The target is RcdA, the regulator of CtrA degradation, from Alphaproteobacteria.

Target sequence: MAADWVETKTFDTVFATNIALLTETRDYLQRNLARGQTEPNDPIAKLTATREASRLTALLAETMSWLLLNKAVNNSEVPLDTLLEEASGLCQNIGASDADAPEIVPDLPEELEDLYSKSLNLFSSVRTILASARSAAN

Starting binder sequence: MGFKGKIAKKVIKIAKKFSTPKGRENLVEDAEILYEVFVSLQENNPDASADPKEIEKALDEILD

The two are predicted to dock like this:
Amino acid sequence: MAADWVETKTFDTVFATNIALLTETRDYLQRNLARGQTEPNDPIAKLTATREASRLTALLAETMSWLLLNKAVNNSEVPLDTLLEEASGLCQNIGASDADAPEIVPDLPEELEDLYSKSLNLFSSVRTILASARSAAN
Amino acid sequence: MGFKGKIAKKVIKIAKKFSTPKGRENLVEDAEILYEVFVSLQENNPDASADPKEIEKALDEILD
């Protein structure tokens, strides 16, 4: 069944990882906006980093919505079609394959580049789960 | 629609809000609320007494 994995350790790990990444990205934005150690002499670089951190937050939130829909479908609260629609939208944003994954913008601060890399690994795991469900159905 | 379904649909709307520059104007505050909600929704959370109505209210504050 499409949402059976909700009760596994794999789901718990993906759920917790997504929350941790969302928290780290929020903390990055908070520090970057607070102007602590930021480099005000390159305002374009600062705007780029803020935009990319904000974009990452949106992707993590959409991934969370998909995880929560899995829980709702598993509890018979939401029809499967709703989950399939969200899964399709998520694949458009995180990429349907590793080759389609979002590219890390060049010259980002090291901390933000690391957050992106970890998030891309999470998105790869999500795609693997979606592909496994599709293969099992065939 | 049950509680989990309501929460999931509200989070979908929040993710769509964040897809625009205007929707990201309060992103740090919104993300803090999302973190607290998501932690309270984890299985085996010792704080299992999270009030469903408080969770819905918190998400609605983001959507306002």
């Amino acid at each position: 069944m499409a949402a059976d994995w909700v009760e596994t350790k794999t789901f718990d790990t993906v759920f917790a990882t997504n929350i941790a990444l969302l928290t780290e990205t929020r903390d990055y934005l908070q520090r970057n906006l607070a102007r602590g150690q930021t480099e005000p002499n390159d305002p374009i670089a600062k705007l780029t980093a803020t935009r990319e951190a904000s974009r990452l937050t949106a992707l993590l939130a959409e991934t969370m919505s998909w995880l929560l829909l899995n829980k709702a479908v598993n509890n018979s609260e939401v029809p499967l079609d709703t989950l399939l629609e969200e899964a399709s939208g998520l694949c458009q944003n995180i990429g349907a394959s590793d080759a389609d994954a979002p590219e890390i913008v060049p010259d980002l601060p090291e901390e933000l580049e690391d957050l992106y890399s970890k998030s891309l690994n999470l998105f790869s795991s999500v795609r693997t789960i979606l592909a496994s469900a599709r293969s099992a159905a065939n | 629609m049950g509680f989990k379904g309501k929460i999931a649909k509200k989070v979908i709307k929040i993710a769509k809000k964040f897809s625009t520059p205007k929707g990201r104007e309060n992103l740090v505050e919104d993300a803090e609320i999302l973190y607290e909600v998501f932690v309270s929704l984890q299985e085996n959370n010792p704080d299992a007494s999270a009030d469903p109505k408080e969770i819905e209210k918190a998400l609605d504050e983001i959507l306002d």

All structures and changes in binding described here are computed predictions, and none has been checked by experiment.

The variant L27K with E32Q scores far below the starting binder, which serves as the template, the best design so far. In the template, L27 rests against target L29, S54 and T57, and E32 forms a salt bridge with target R26. The variant cannot be placed reliably on the target. Putting a charge beside a leucine while removing an ion pair could explain the loss.

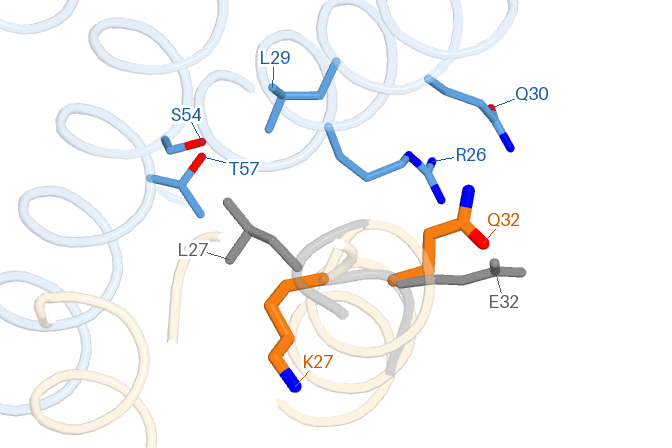
L27K and E32Q laid onto the template's pose near target R26, L29 and T57, with old side chains gray, new ones orange and target residues blue. Only one of the repeated predictions is pictured each time, with dashes for its possible hydrogen bonds; a bond that most other predictions lack is treated as absent in the text.

Combining A8P, E32L and Y35V is predicted to diminish binding greatly. Binder A8 originally touches target L68 and L69, E32 pairs with target R26, and Y35 covers target I19 and T23. No dependable pose emerges to show new contacts. Proline may disturb the binder's first helix, and leucine cannot keep the salt bridge.

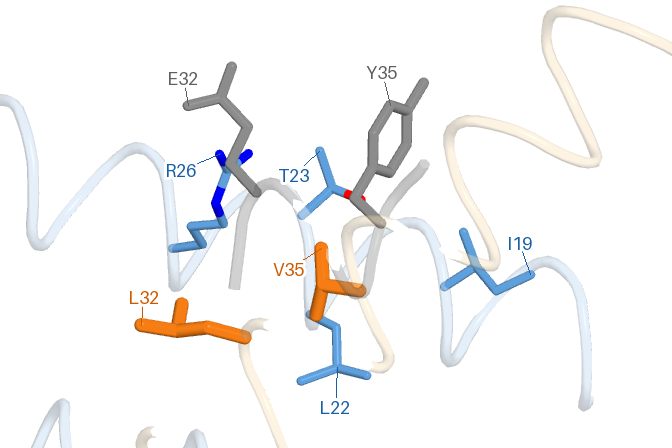
Y35V and E32L beside target I19, L22, T23 and R26.

A31L with E43P scores above the template. On the binder's second helix, L31 keeps alanine's contact with target R26 and also reaches T57. In the following loop, P43 gives up a salt bridge to target K71 and lies against target F11, D12 and F15. Added nonpolar contact at either site may outweigh the lost ion pair, and both substitutions are carried forward.

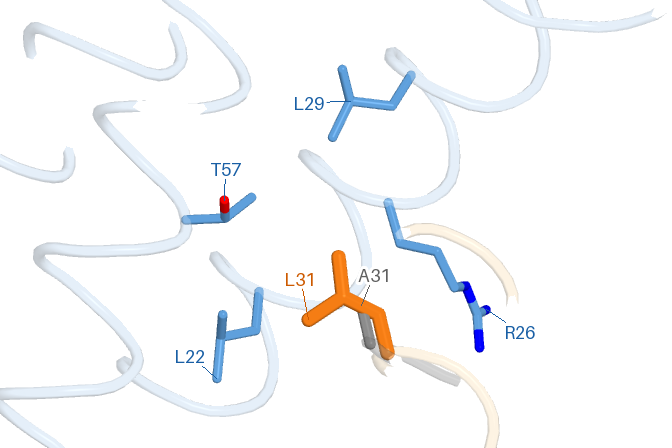
A31L among target L22, R26, L29 and T57.

With K4L and V11K, the binder scores far below the new template. Binder K4 lies along target K71, A72, N75 and E77, while V11 meets target S65 and L68. The variant's placement is too uncertain to interpret, though a lysine at position 11 would plausibly be costly to bury beside the target's leucine.

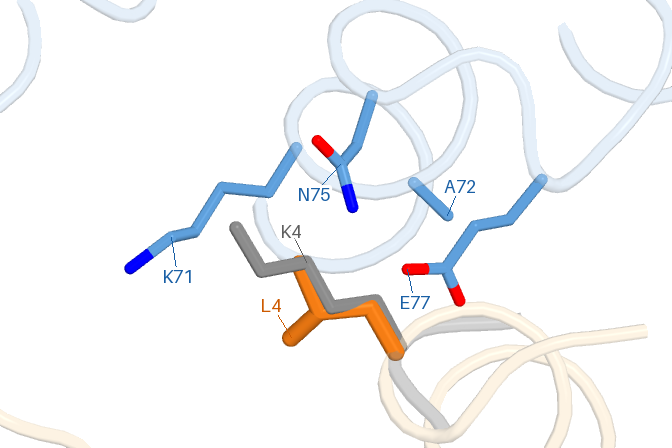
K4L beside target K71, A72, N75 and E77.

Together, G2Q, L27N and Y35Q are predicted to diminish binding sharply. Binder Q2 gains contact with target E77, but the neighboring F3 loses its backbone hydrogen bond to that residue. N27 only grazes target L29 and S54, and Q35 keeps target T23 but loses I19. Polar amides seem poor replacements for the greasy surfaces on this helix.

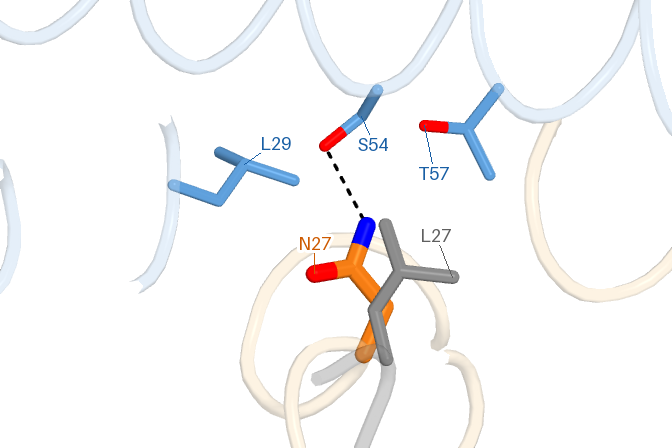
L27N near target L29, S54 and T57.

The pair G5D and F18Y scores far below the template. The binder docks differently, with residue 18 moving from target A58 and A61 to L68. Binder G5 had made a backbone hydrogen bond to target E77, whereas D5 only brushes it. Repulsion between the two acids may contribute to the shift.

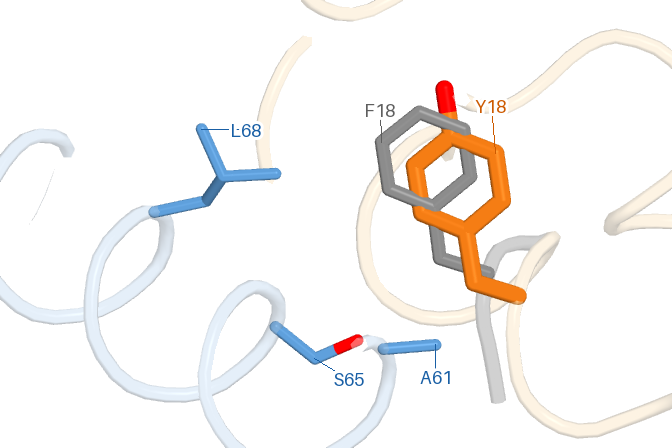
F18Y near target A61, S65 and L68, with the old binder laid onto the new pose.

A variant carrying K4F, I12K and R24F is predicted to boost binding. Binder F4 lays its ring against target K71, A72 and E77 and preserves the backbone bond to E77. K12 loses isoleucine's contact with target S65 but adds a salt bridge to E86, and binder residue 24 shifts from target S54 to T50. Hydrogen bonds also appear from the binder's F18 backbone to target S54 and from its E32 to target Q30. Charge pairing and aromatic packing may both help, and all three substitutions enter the template.

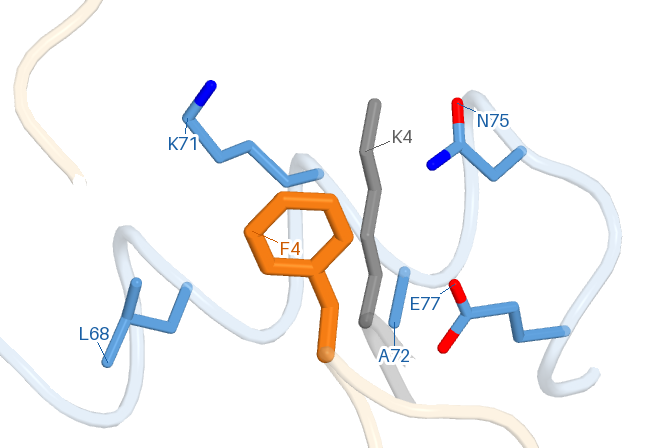
K4F beside target K71, A72, N75 and E77.

L31F with E32D scores below this template. The ring at binder position 31 adds target L22, T25 and L29 to leucine's contacts, yet binder K12, F18 and L27 each lose some packing. The shorter D32 retains the salt bridge to target R26 but loses the hydrogen bond to Q30. One reading is that the bulky ring pushes other parts of the binder away.

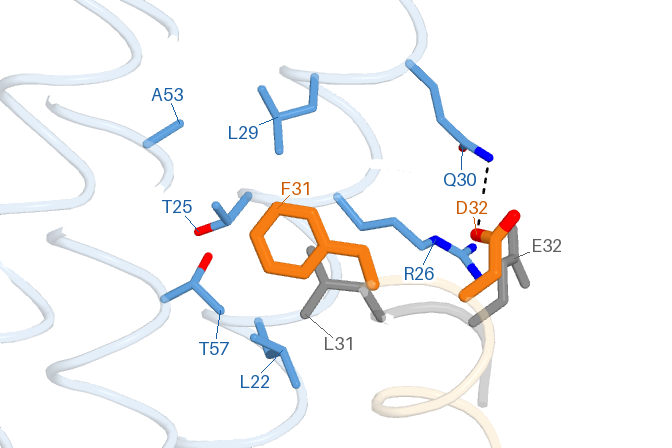
L31F and E32D among target L22, T25, R26, L29, Q30 and T57.

Introducing G5Y and L27S leaves predicted binding about the same. Binder Y5 keeps the backbone bond to target E77 and adds contacts with L69, V78 and T82. S27 surrenders nearly all of leucine's packing against target L29, S54 and T57. A gain on one helix may cancel a loss on the other, and neither substitution is kept.

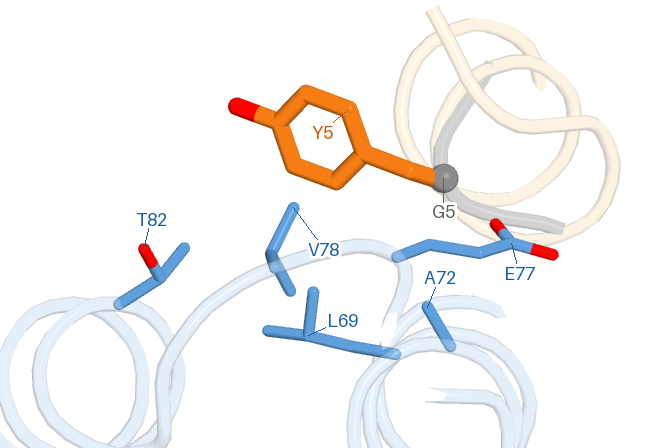
G5Y beside target L69, E77, V78 and T82.

I7A with E32D scores roughly level with the template, which is retained. Binder residue 7 only skims target L68 in either form. D32 again holds the salt bridge to target R26 without bonding to Q30. Since aspartate seems tolerated here, L31F is the likelier cause of the earlier decline when it was paired with E32D.

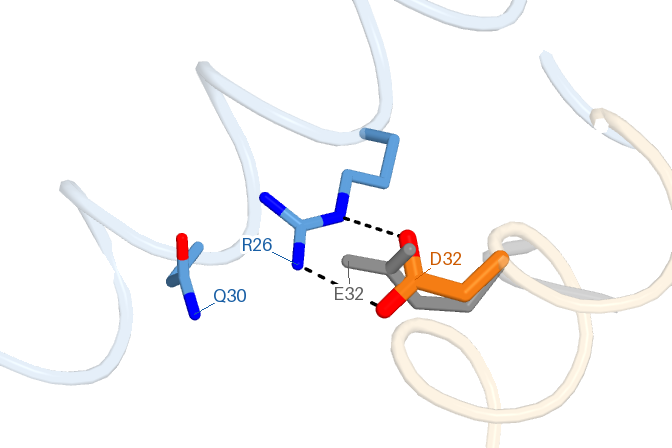
E32D beside target R26 and Q30.

The substitutions A15M and L31V are predicted to diminish binding. Binder M15 adds target A58 to alanine's contacts with A61 and E62, while V31 touches target L22 and R26 but no longer T57. Binder F18 also loses target A61. Methionine may crowd that ring, or the short, branched valine may fill its site less well.

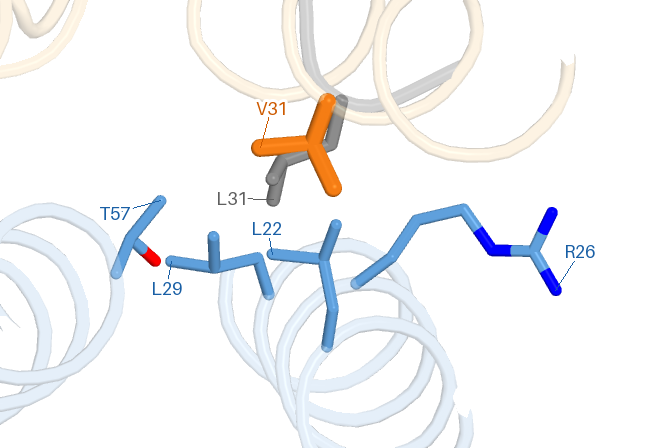
L31V among target L22, R26, L29 and T57.

With M1S, I7W and F18Q, the variant scores far below the template. The binder adopts another pose, in which W7, previously a marginal position, hydrogen bonds to target S65 and the backbone of A61. Residue 18 leaves target T57, A58 and A61 for K71, A72 and N75, and binder residue 1 still makes no lasting contact. The new bonds apparently cannot replace the original fit.

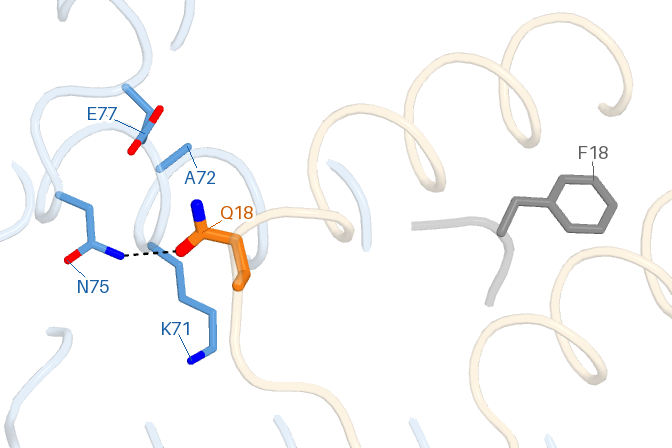
F18Q near target K71, A72 and N75, with the old binder laid onto the new pose.

V11Y with L31S scores below the template. Binder Y11 extends valine's contacts with target A61 and S65 to M64 and L68. However, S31 hardly reaches target R26 and loses T57, and binder V28 and Y35 lose target Q30 and I19, respectively. The second helix appears to loosen more than the first tightens.

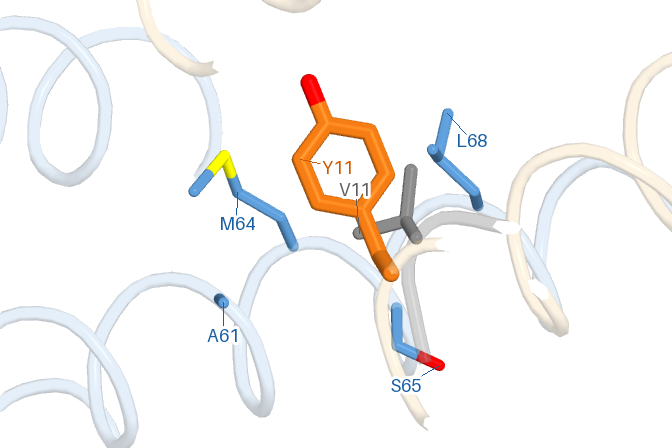
V11Y among target A61, M64, S65 and L68.

F4G, L31G and P43E together are predicted to diminish binding severely. The glycines remove the binder's side-chain packing at target K71 and A72 and at target R26 and T57. Binder F3 and G5 also lose their backbone bonds to target E77. The restored E43 sits near target D12, a like charge, instead of regaining its salt bridge. Any of these changes could contribute.

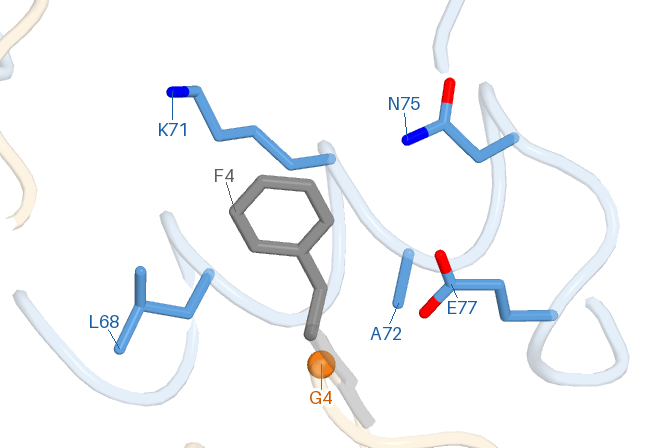
F4G beside target K71, A72, N75 and E77.

Predicted binding is essentially unchanged by F4Y with A8I. Binder Y4 keeps target K71, A72 and the backbone bond to E77, and picks up L68. I8 still touches target L68 and L69 but lacks alanine's backbone bond to S65, while binder A15 and F18 lose target A61. The larger side chains seem merely to redistribute contact, and neither is adopted.

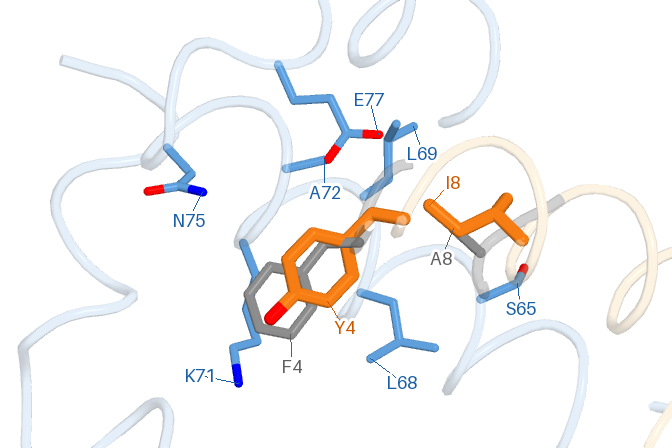
F4Y and A8I beside target S65, L68, L69, K71 and A72.

F24W with V28I scores about even with the template. Where binder F24 touches only target T50, tryptophan hydrogen bonds to it and spreads over target Y28, L29, N32, L33 and A49. I28 matches valine's contacts with target L29 and Q30. Binder F18 and L27 both lose target S54, which may offset the larger footprint, and the template stays as it is.

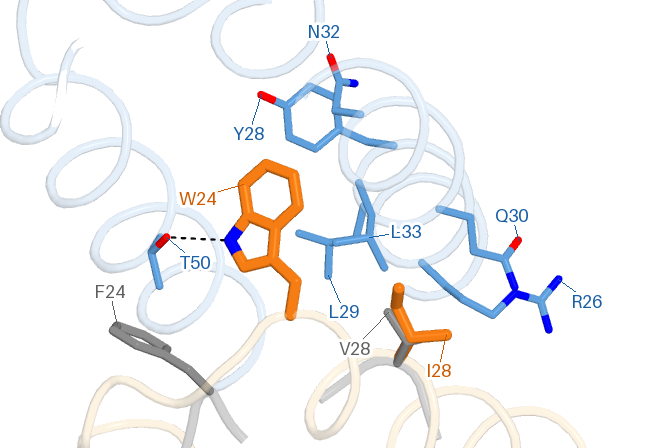
F24W and V28I near target Y28, L29, Q30, L33 and T50, with the old binder laid onto the new pose.

The combination of A8M, V28R and L31Y scores far below the template. The binder sits differently: M8 has left target S65, L68 and L69, R28 has left target L29 and Q30, and Y31 meets target L68 instead of R26 and T57. Enlarging three interface side chains at once probably prevents the original fit.

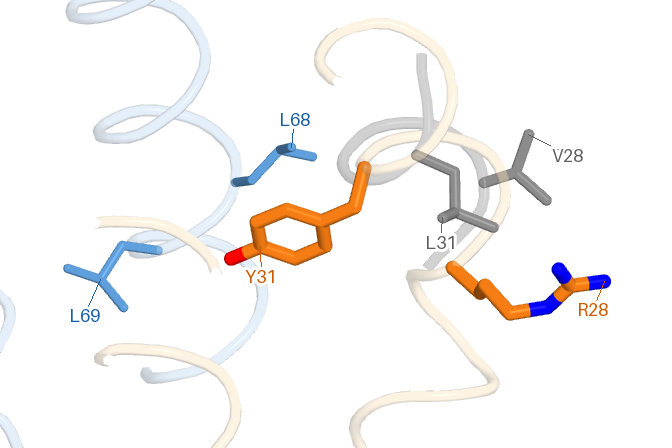
L31Y and V28R with target L68 and L69, the old binder laid onto the new pose.

G5A with Y35L is predicted to boost binding. Binder A5 keeps the backbone bond to target E77 and adds no contacts, though alanine may steady the helix better than glycine. L35 exchanges tyrosine's contact with target I19 for L22, T23 and R26, suggesting that leucine nestles more closely against this target helix. Their separate effects are unknown, and both join the template.

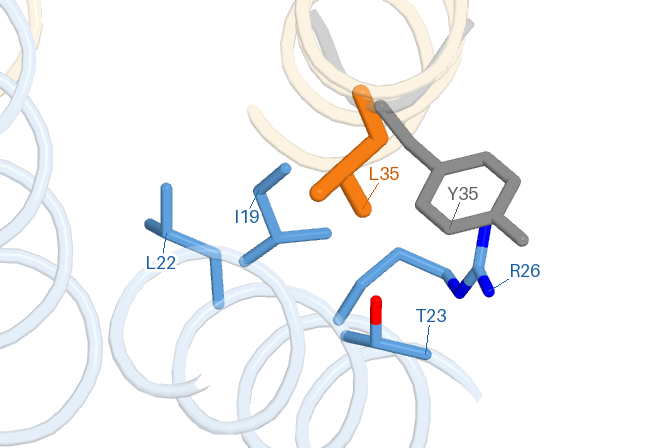
Y35L among target I19, L22, T23 and R26.

K12R with L31E scores below the updated template and is not kept. Binder R12 forms salt bridges with both target E62 and E86, where lysine paired only with E86. E31 hydrogen bonds to target T57 but loses leucine's contact with L22, and binder F18 loses target A61. The cost of partly burying a carboxylate may exceed the value of the added polar bonds.

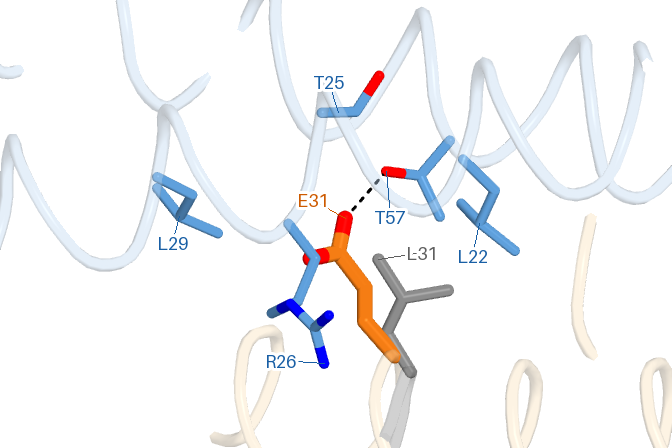
L31E among target L22, R26, L29 and T57.

The best design overall carries K4F, G5A, I12K, R24F, A31L, Y35L and E43P. It scores far above the starting binder, and its interface is modelled with confidence.

Final binder sequence: MGFFAKIAKKVKKIAKKFSTPKGFENLVEDLEILLEVFVSLQPNNPDASADPKEIEKALDEILD

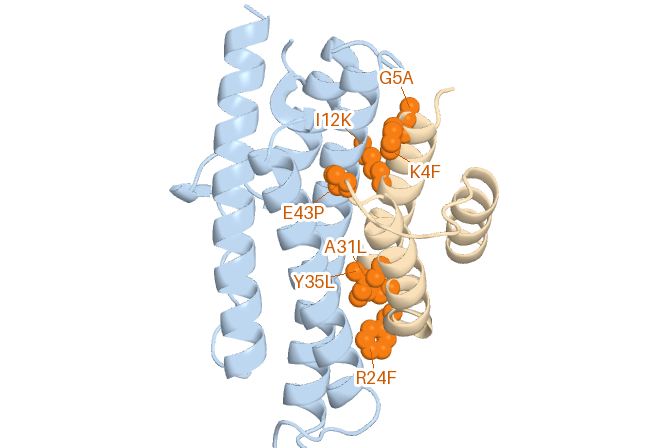
The final complex, with the target pale blue, the binder pale orange and side chains that differ from the start as orange spheres.

The predictions favor two binder helices with a largely nonpolar face and a few polar anchors, although no substitution was tested alone. On the first helix, the backbone of residues 3 to 5 bonds to target E77, an aromatic ring at 4 covers target K71 and A72, and lysine at 12 pairs with target E86. Compact side chains at 8, 11 and 15 lie along the target from A61 to L69, and phenylalanine at 18 covers target T57, A58 and A61.

On the second helix, the favored pattern is an aromatic at 24 beside target T50, aliphatic residues at 27 and 28 against target L29, and an acid at 32 near target R26. Leucines at 31 and 35 pack around target L22 and R26, followed by binder F38 on target I19, L22 and M64. In the binder's loop, Q42 meets target F15 and I19, and P43 meets target D12.

Position 31 looks especially selective, since every variant replacing its leucine with something smaller, aromatic or charged scores lower. The predictions also argue against combinations that put an acid near target E77 or D12, lysine at binder position 11 or 27, proline within the first helix, or a more polar residue in place of binder F18. Extra contact at one site is not expected to help when it costs the fit elsewhere.